A site that mixes exposed hydrophobic side chains with charged ones poses a double problem: a binder must cover the oily surface without burying a charge unpartnered. The target here, a pyridoxamine 5'-phosphate oxidase family protein, presented such a site to a nanobody. All structures and binding outcomes below were predicted by computation, and none came from an experiment.

Target sequence: MALEGAERIDEFISEAKVFFLATVDGDKPKNRPLGFHLLKDGKIYFGVGNFKDVYKQMEANPYVEIVALVETDFLRYYGKAVFEETYDMADAIVAGNEFLQGIYNDETGFKLAIFHLEEATAEIRDITGKINESYNF

Starting nanobody: ELQLVESGGGLVQAGGSLTVSCAASGRTSFIEFWGWSRQAPGKERELVAVISSRGSTNYADTVKGRFTISRDNAKNTLYLQMNSLKPEDTAMYYCAALDDIFDGEIYWGQGTQVTVSG

This is the structural model for those sequences.
């Protein structure tokens, strides 16, 4: 991922505060708001609990789209979700927040699954639908 | 959208008991995890207790056996019963929730002060 493109997308998502993750459930679309994102080493990371339906949907079909809205401009960021092979990043995130530690631990058996997008396209469009910015990854 | 308001804090003697409450409003039917953290002056915020939507609980070691977390879904209210209070329990107590619909987002209340004298 190009650093400038990733920084721009992360900045857009930060300004939007809430973004929406679309997934495929068999032959049906599903969509929900998310709030966590982290720019690190040129990649934007997102998280879902491994106990959620969204996690199971993404395991079955990794193609997703993220949409965010800032005033009348909107981001479409879509590609293949790739989960981290280890829990090192998830453990670091959980270690930084005591409430998450109460949820994601050995007693509950829950894990925070971290993913980024590969083979991805990002478009920032205005109210007319015109693509004003475009990035490929 | 989900709003949390704590109440019930106050001054209590060491060895005494106090219940703090957290009222949720807005989109409350999908709170997956609901809990309490606390922050004493000059200290980092620390977990106190969490309860899942299915009723499973987890407590910080410092409060196990003395504190009980519970939720009343009909009243959209979370409770923390605090017994055998110690001066070390003096802190601002914050309600926190992880909403099933906003995966990964934590909502916080503004806090209620508990002061344990003696």
């Amino acid at each position: 991922m190009a650093l400038e493109g990733a920084e721009r997308i992360d900045e857009f998502i930060s300004e939007a505060k809430v973004f929406f993750l679309a997934t495929v459930d068999g032959d049906k679309p599903k969509n929900r708001p998310l709030g966590f994102h982290l720019l690190k080493d040129g990649k934007i990371y997102f998280g879902v609990g491994n106990f959620k339906d969204v996690y199971k949907q993404m395991e079955a079909n990794p193609y997703v789209e993220i949409v965010a809205l800032v005033e009348t401009d909107f981001l479409r960021y879509y590609g293949k979700a790739v989960f981290e092979e280890t829990y090192d990043m998830a453990d670091a995130i959980v270690a930084g927040n005591e409430f998450l530690q109460g949820i994601y631990n050995d007693e509950t058996g829950f894990k925070l699954a971290i993913f980024h997008l590969e083979e991805a396209t990002a478009e920032i469009r205005d109210i007319t639908g015109k693509i004003n910015e475009s990035y490929n990854f | 959208e989900l709003q949390l308001v704590e109440s019930g804090g106050g001054l209590v003697q060491a060895g005494g008991s106090l219940t703090v409450s957290c009222a949720a409003s807005g989109r409350t039917s999908f709170i997956e995890f609901w809990g309490w953290s606390r922050q004493a002056p000059g200290k980092e915020r620390e977990l106190v207790a969490v309860i899942s939507s299915r009723g499973s609980t987890n407590y910080a070691d410092t409060v196990k056996g003395r504190f009980t977390i519970s939720r009343d879904n009909a009243k959209n209210t979370l409770y923390l019963q605090m017994n055998s209070l110690k001066p070390e329990d003096t802190a601002m107590y914050y309600c926190a929730a992880l909403d099933d619909i906003f995966d990964g987002e934590i909502y916080w209340g503004q806090g209620t002060q508990v002061t344990v004298s003696g």

Residues are numbered sequentially along each chain, not by an antibody scheme. In the starting model, binder Leu47, Val50, Ala96, Ile106 and Trp108 surrounded Phe99 on a target helix, while framework Ser37 and Arg45 engaged target Glu98. Phe33 in CDR1 lay against target Phe51, Ile103 and Phe110, and CDR3 reached target Pro33, Leu34 and Lys52. This design was the first lead, and each mutant was built on and compared with the current lead.

## Mutant 1

Phe33→Trp + Ala96→Tyr + Ala97→Lys + Leu98→Trp was predicted to bind more weakly. The complex could not be modelled reliably. All four edits added bulk near target Phe99 or Ile103, so crowding was a possible cause.

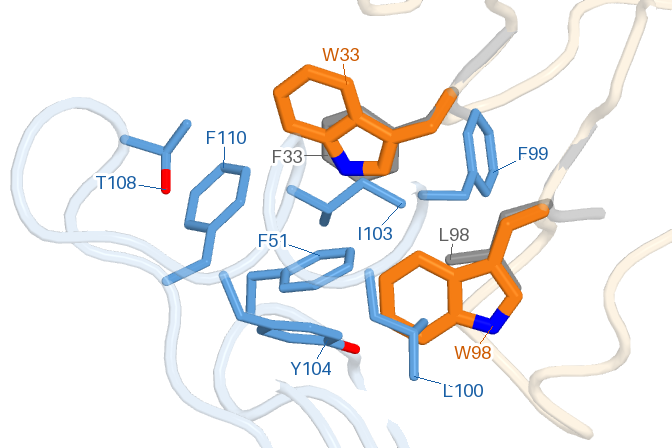
Phe33→Trp and Leu98→Trp overlaid on the earlier pose near target Phe51, Phe99, Ile103 and Phe110, with old side chains gray, new ones orange and target residues blue. The close-ups each come from a single predicted structure, whose polar contacts are dashed; the description keeps to bonds found in a majority of the models.

## Mutant 2

Asn58→Phe raised computed binding. This CDR2 position gave up a hydrogen bond to the backbone of target Gly102 and instead laid a ring against target Gly102, Asn105 and Glu107. The broader contact probably outweighed a bond for which water could compete. The mutant became the current lead.

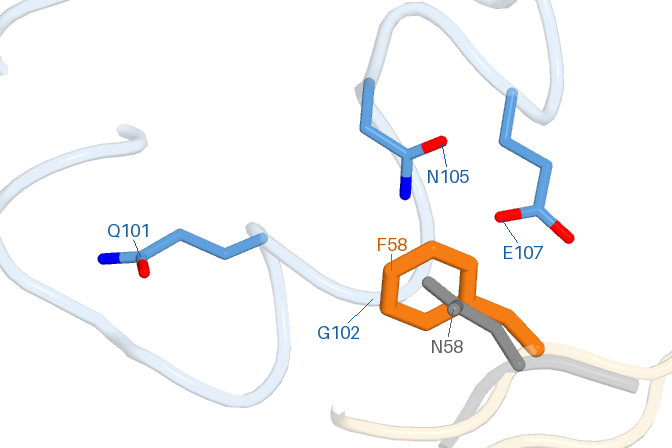
Asn58→Phe beside target Gly102, Asn105 and Glu107.

## Mutant 3

Glu32→Asp was predicted to be neutral and was not kept. The CDR1 glutamate had only grazed target Phe51, whereas aspartate formed a salt bridge with target Lys52. The cost of stripping water from both charges may have cancelled their attraction.

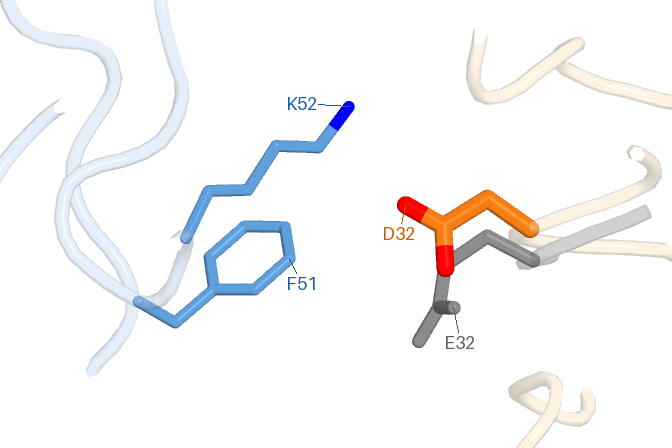
Glu32→Asp with target Phe51 and Lys52.

## Mutant 4

With Phe33→Ile + Ala97→Leu + Ile101→Met + Asp103→Val, computed binding fell sharply. No dependable binding mode emerged. Losing the Phe33 ring, or the salt bridge that binder Asp103 made with target Lys52, could have contributed.

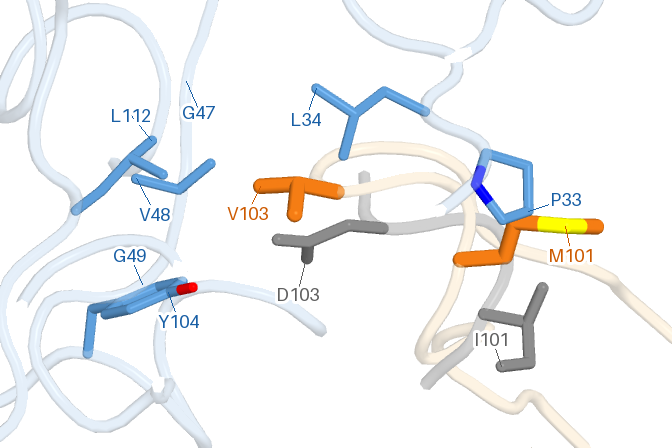
Asp103→Val and Ile101→Met overlaid on the earlier pose near target Pro33, Leu34 and Tyr104.

## Mutant 5

Phe33→Leu + Gly35→Arg + Ala97→Gly + Asp99→Tyr was predicted to be strongly deleterious. Its placement on the target was uncertain. Plausible liabilities included the missing ring at binder position 33 and a long, charged arginine where glycine had sat near target Phe99.

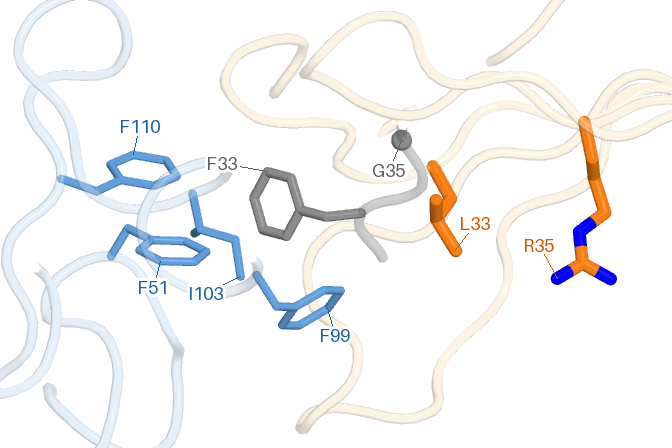
Phe33→Leu and Gly35→Arg with target Phe51, Phe99, Ile103 and Phe110.

## Mutant 6

Ala97→Val lowered computed binding. Both side chains at this CDR3 position made only marginal contact with target Phe99, but binder Ser37 lost its packing against target Glu98, as did binder Leu47 against target Gly102. The branched valine may have shifted how the framework met the helix.

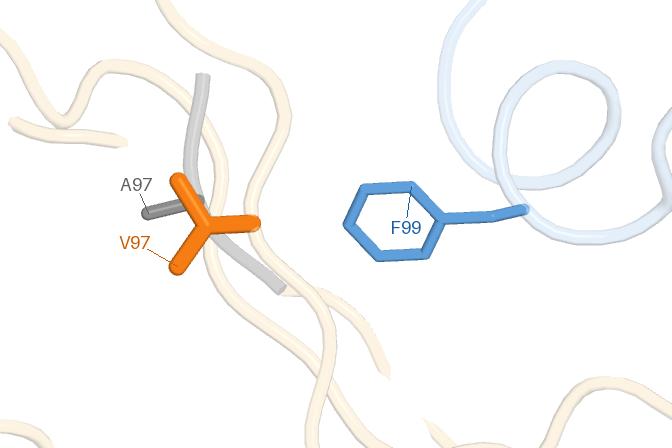
Ala97→Val near target Phe99.

## Mutant 7

Phe33→Trp + Phe58→Tyr + Asp103→Tyr + Ile106→Leu was predicted to bind far more weakly. Every edit altered an existing contact, and one removed a charge partner of target Lys52. Without a trustworthy model of the complex, their effects could not be traced.

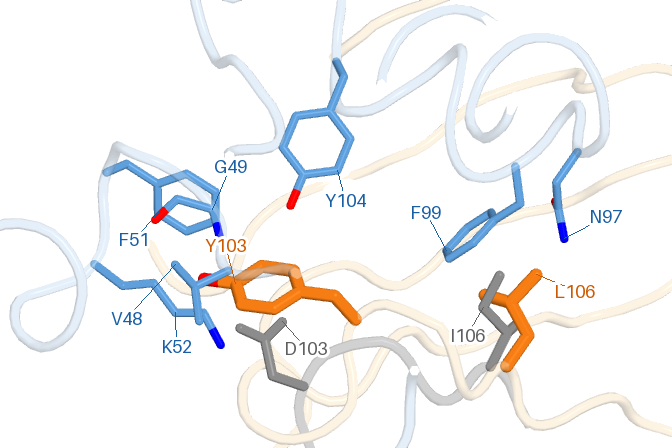
Asp103→Tyr and Ile106→Leu overlaid on the earlier pose near target Lys52, Asn97 and Phe99.

## Mutant 8

Leu98→Asn + Asp100→Glu + Gly104→Leu was predicted to be beneficial, and all three CDR3 edits were carried forward. Where glycine had scarcely reached target Phe36, leucine nestled against target Phe36, Leu100 and Leu112. Binder Ile101 also gained a backbone hydrogen bond with target Gly35. Binder position 98 remained peripheral, and position 100 lost its backbone hydrogen bond to target Lys52. Filling a hydrophobic recess was thus the likeliest benefit, although the leucine was never tested alone.

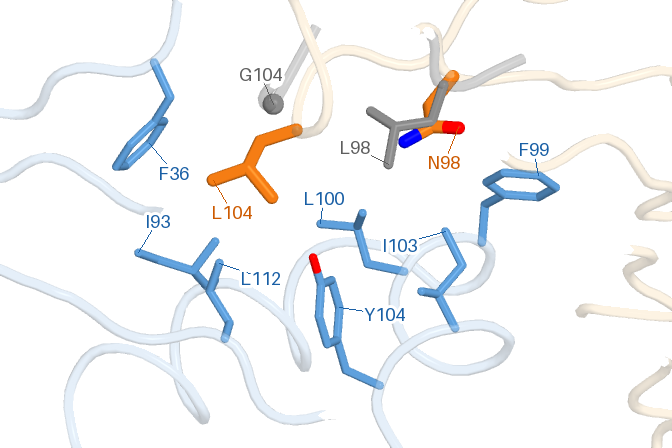
Gly104→Leu and Leu98→Asn among target Phe36, Phe99, Leu100, Ile103 and Leu112.

## Mutant 9

Phe33→Met + Gly35→Ser + Ile101→Leu + Phe102→His sent computed binding steeply down. The new contacts could not be established. Two phenyl rings had been replaced, including binder Phe102, which had rested on target Lys17, Val18 and Gly35, so lost nonpolar contact was a reasonable suspect.

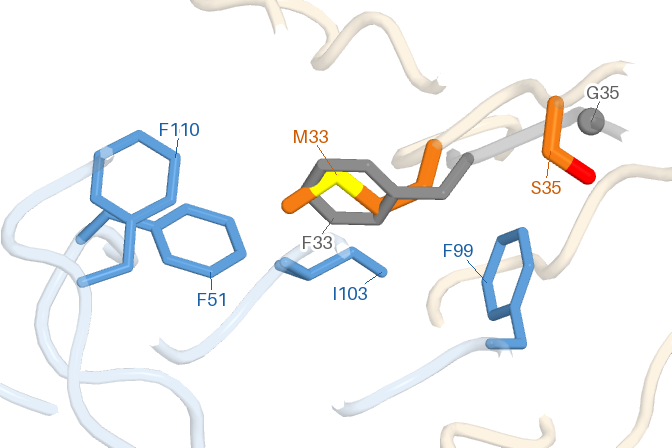
Phe33→Met and Gly35→Ser with target Phe51, Phe99, Ile103 and Phe110.

## Mutant 10

For Glu32→Asp + Phe33→Met + Val50→Gln + Asp103→Thr, much weaker binding was predicted. Methionine still touched target Phe99 and Ile103 but no longer Phe51 or Phe110, and binder positions 32 and 103 both lost salt bridges to target Lys52. The new glutamine hydrogen-bonded to the backbone of target Phe99, apparently too little to offset these losses.

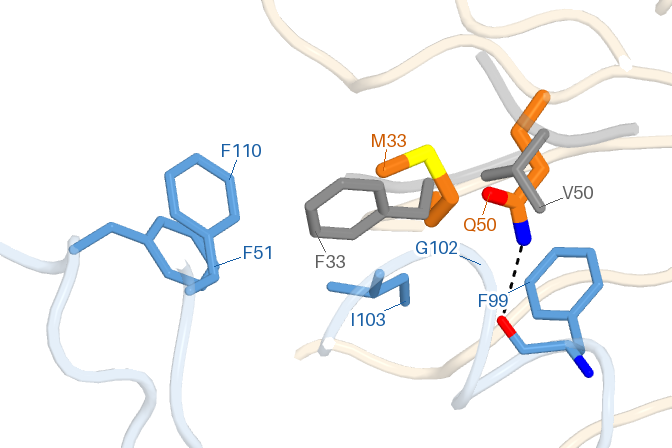
Phe33→Met and Val50→Gln with target Phe51, Phe99, Gly102 and Phe110.

## Mutant 11

Phe33→Leu + Ala96→Tyr + Glu100→His + Phe102→Met was predicted to be highly deleterious. Modelling gave no convincing complex. Two contacting rings were removed, and tyrosine may have been too large for the space alanine had occupied beside target Phe99.

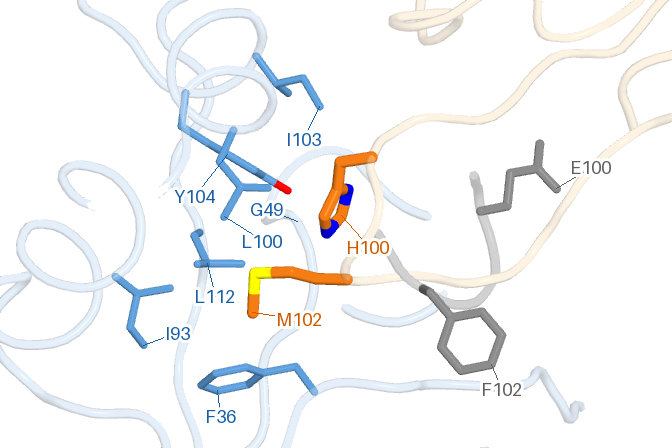
Phe102→Met and Glu100→His with target Phe36, Leu100, Tyr104 and Leu112.

## Mutant 12

Ile106→Val was predicted to bind more tightly and became the current lead. The smaller CDR3 side chain kept its contacts with target Phe99 and Leu100. Elsewhere, binder Phe33 reached target Tyr104 and binder Val50 shifted from target Gly102 to Ile103, while binder Phe58 left target Gly102 and Asn105. Trimming one carbon may have let the helix settle more comfortably.

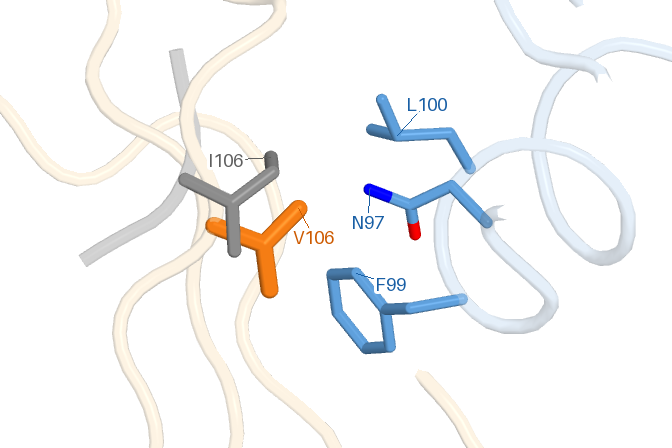
Ile106→Val beside target Asn97, Phe99 and Leu100.

## Mutant 13

Glu32→Leu + Phe102→Gln + Val106→His caused a large drop in computed binding. Leucine could not keep the salt bridge to target Lys52, and glutamine held none of the ring's contacts. Histidine gained a hydrogen bond to target Asn97 but lost touch with target Leu100. Together, these appeared to be a poor exchange for a polar contact.

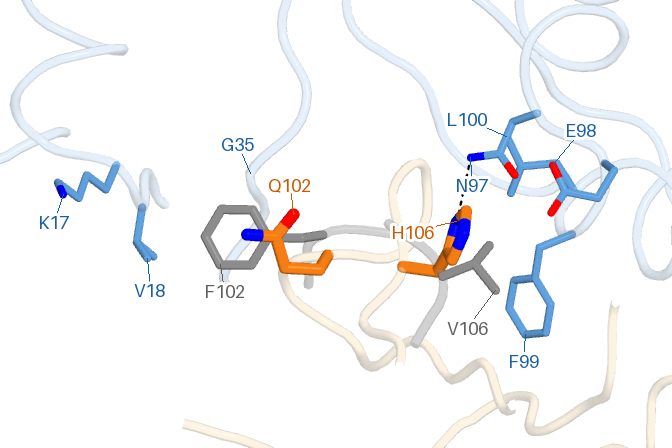
Val106→His and Phe102→Gln with target Lys17, Val18, Asn97, Phe99 and Leu100.

## Mutant 14

Glu32→Asp + Ser52→Asn + Arg54→Asp + Phe102→Arg left computed binding about the same, and the current lead stood. Binder position 54 no longer placed a positive charge near target Lys56, and binder Asp32 and Glu100 both paired with target Lys52. Better electrostatics may have balanced the loss of the Phe102 packing and of the backbone bond between binder Ile101 and target Gly35.

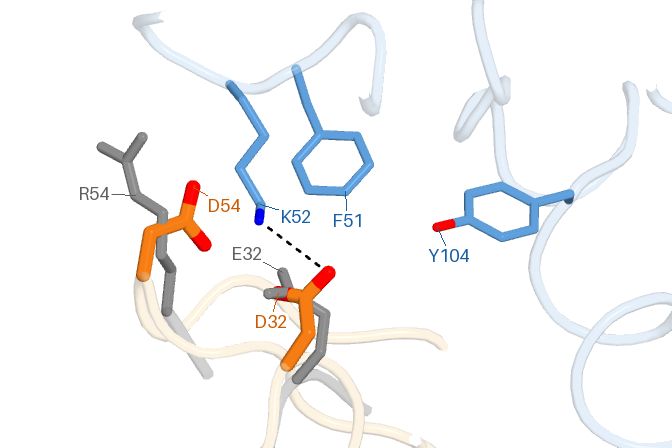
Glu32→Asp and Arg54→Asp with target Phe51, Lys52 and Tyr104.

## Mutant 15

With Trp34→Met + Thr57→Ala + Asp103→Gly + Glu105→Lys, computed binding went up, and all four edits were kept. None of the new residues engaged the target appreciably, so their own contacts did not explain the gain. The effect may have been indirect: binder Phe58 reached target Phe110, binder Asn98 met target Phe99, and binder Glu100 formed a salt bridge with target Lys52. Binder Asp61 also no longer lay near the like charge of target Glu107.

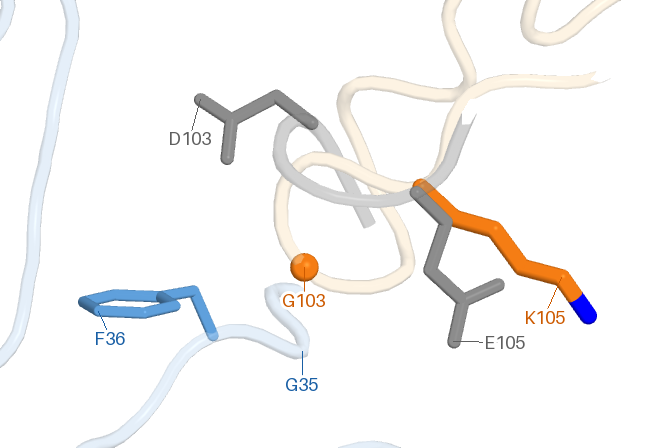
Asp103→Gly and Glu105→Lys near target Gly35 and Phe36, with the old binder overlaid on the new pose.

## Mutant 16

Val106→Gly was predicted to be deleterious. Glycine gave up the contacts with target Phe99 and Leu100 and merely brushed target Asn97. Taken with Ile106→Val, this suggested that the position suited a compact hydrophobic side chain better than either a larger one or none.

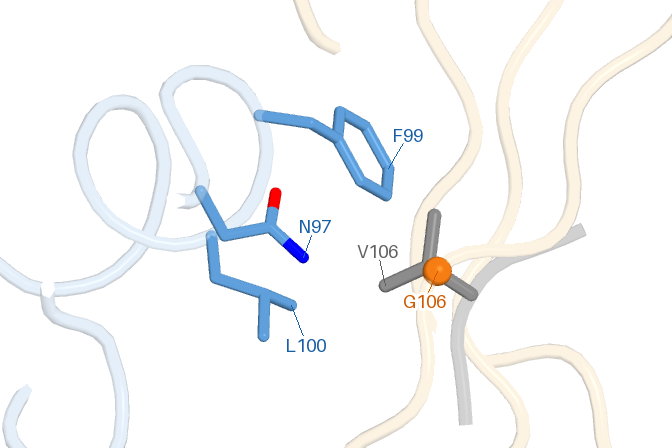
Val106→Gly beside target Asn97, Phe99 and Leu100.

## The resulting design and its interface

Mutant 15 was the best design overall and was predicted to bind far more tightly than the starting nanobody, with a confidently modelled interface. It carried Trp34→Met + Thr57→Ala + Asn58→Phe + Leu98→Asn + Asp100→Glu + Asp103→Gly + Gly104→Leu + Glu105→Lys + Ile106→Val.

Final sequence: ELQLVESGGGLVQAGGSLTVSCAASGRTSFIEFMGWSRQAPGKERELVAVISSRGSAFYADTVKGRFTISRDNAKNTLYLQMNSLKPEDTAMYYCAANDEIFGLKVYWGQGTQVTVSG

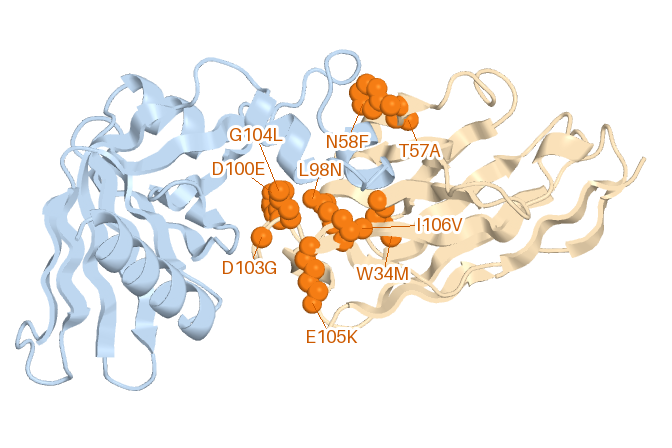
The whole final complex, with the target pale blue, the binder pale orange and side chains that differ from the start as orange spheres.

The predictions favored a close, largely hydrophobic fit around target Phe99, supplied by binder Val50, Ala96, Val106 and Trp108. They also favored aromatic rings at binder positions 33 and 58, both near target Phe110, and a CDR3 that placed Leu104 against target Phe36 and Leu112 while Ile101 bonded to the backbone of target Gly35. Complementary charges completed the interface: binder Glu32 and Glu100 faced target Lys52, binder Arg45 faced target Glu98, and binder Lys64 faced target Glu107. Of the retained edits, only Asn58→Phe and Ile106→Val were tested alone.

On the binder, the predictions disfavored valine at position 97 and glycine at 106. Every mutant that replaced Phe33 or enlarged Gly35 or Ala96 also lost computed binding, though always alongside other edits. On balance, they favored keeping the Phe33 ring, leaving the small residues near target Phe99 small, and adding hydrophobic bulk only where the target left room.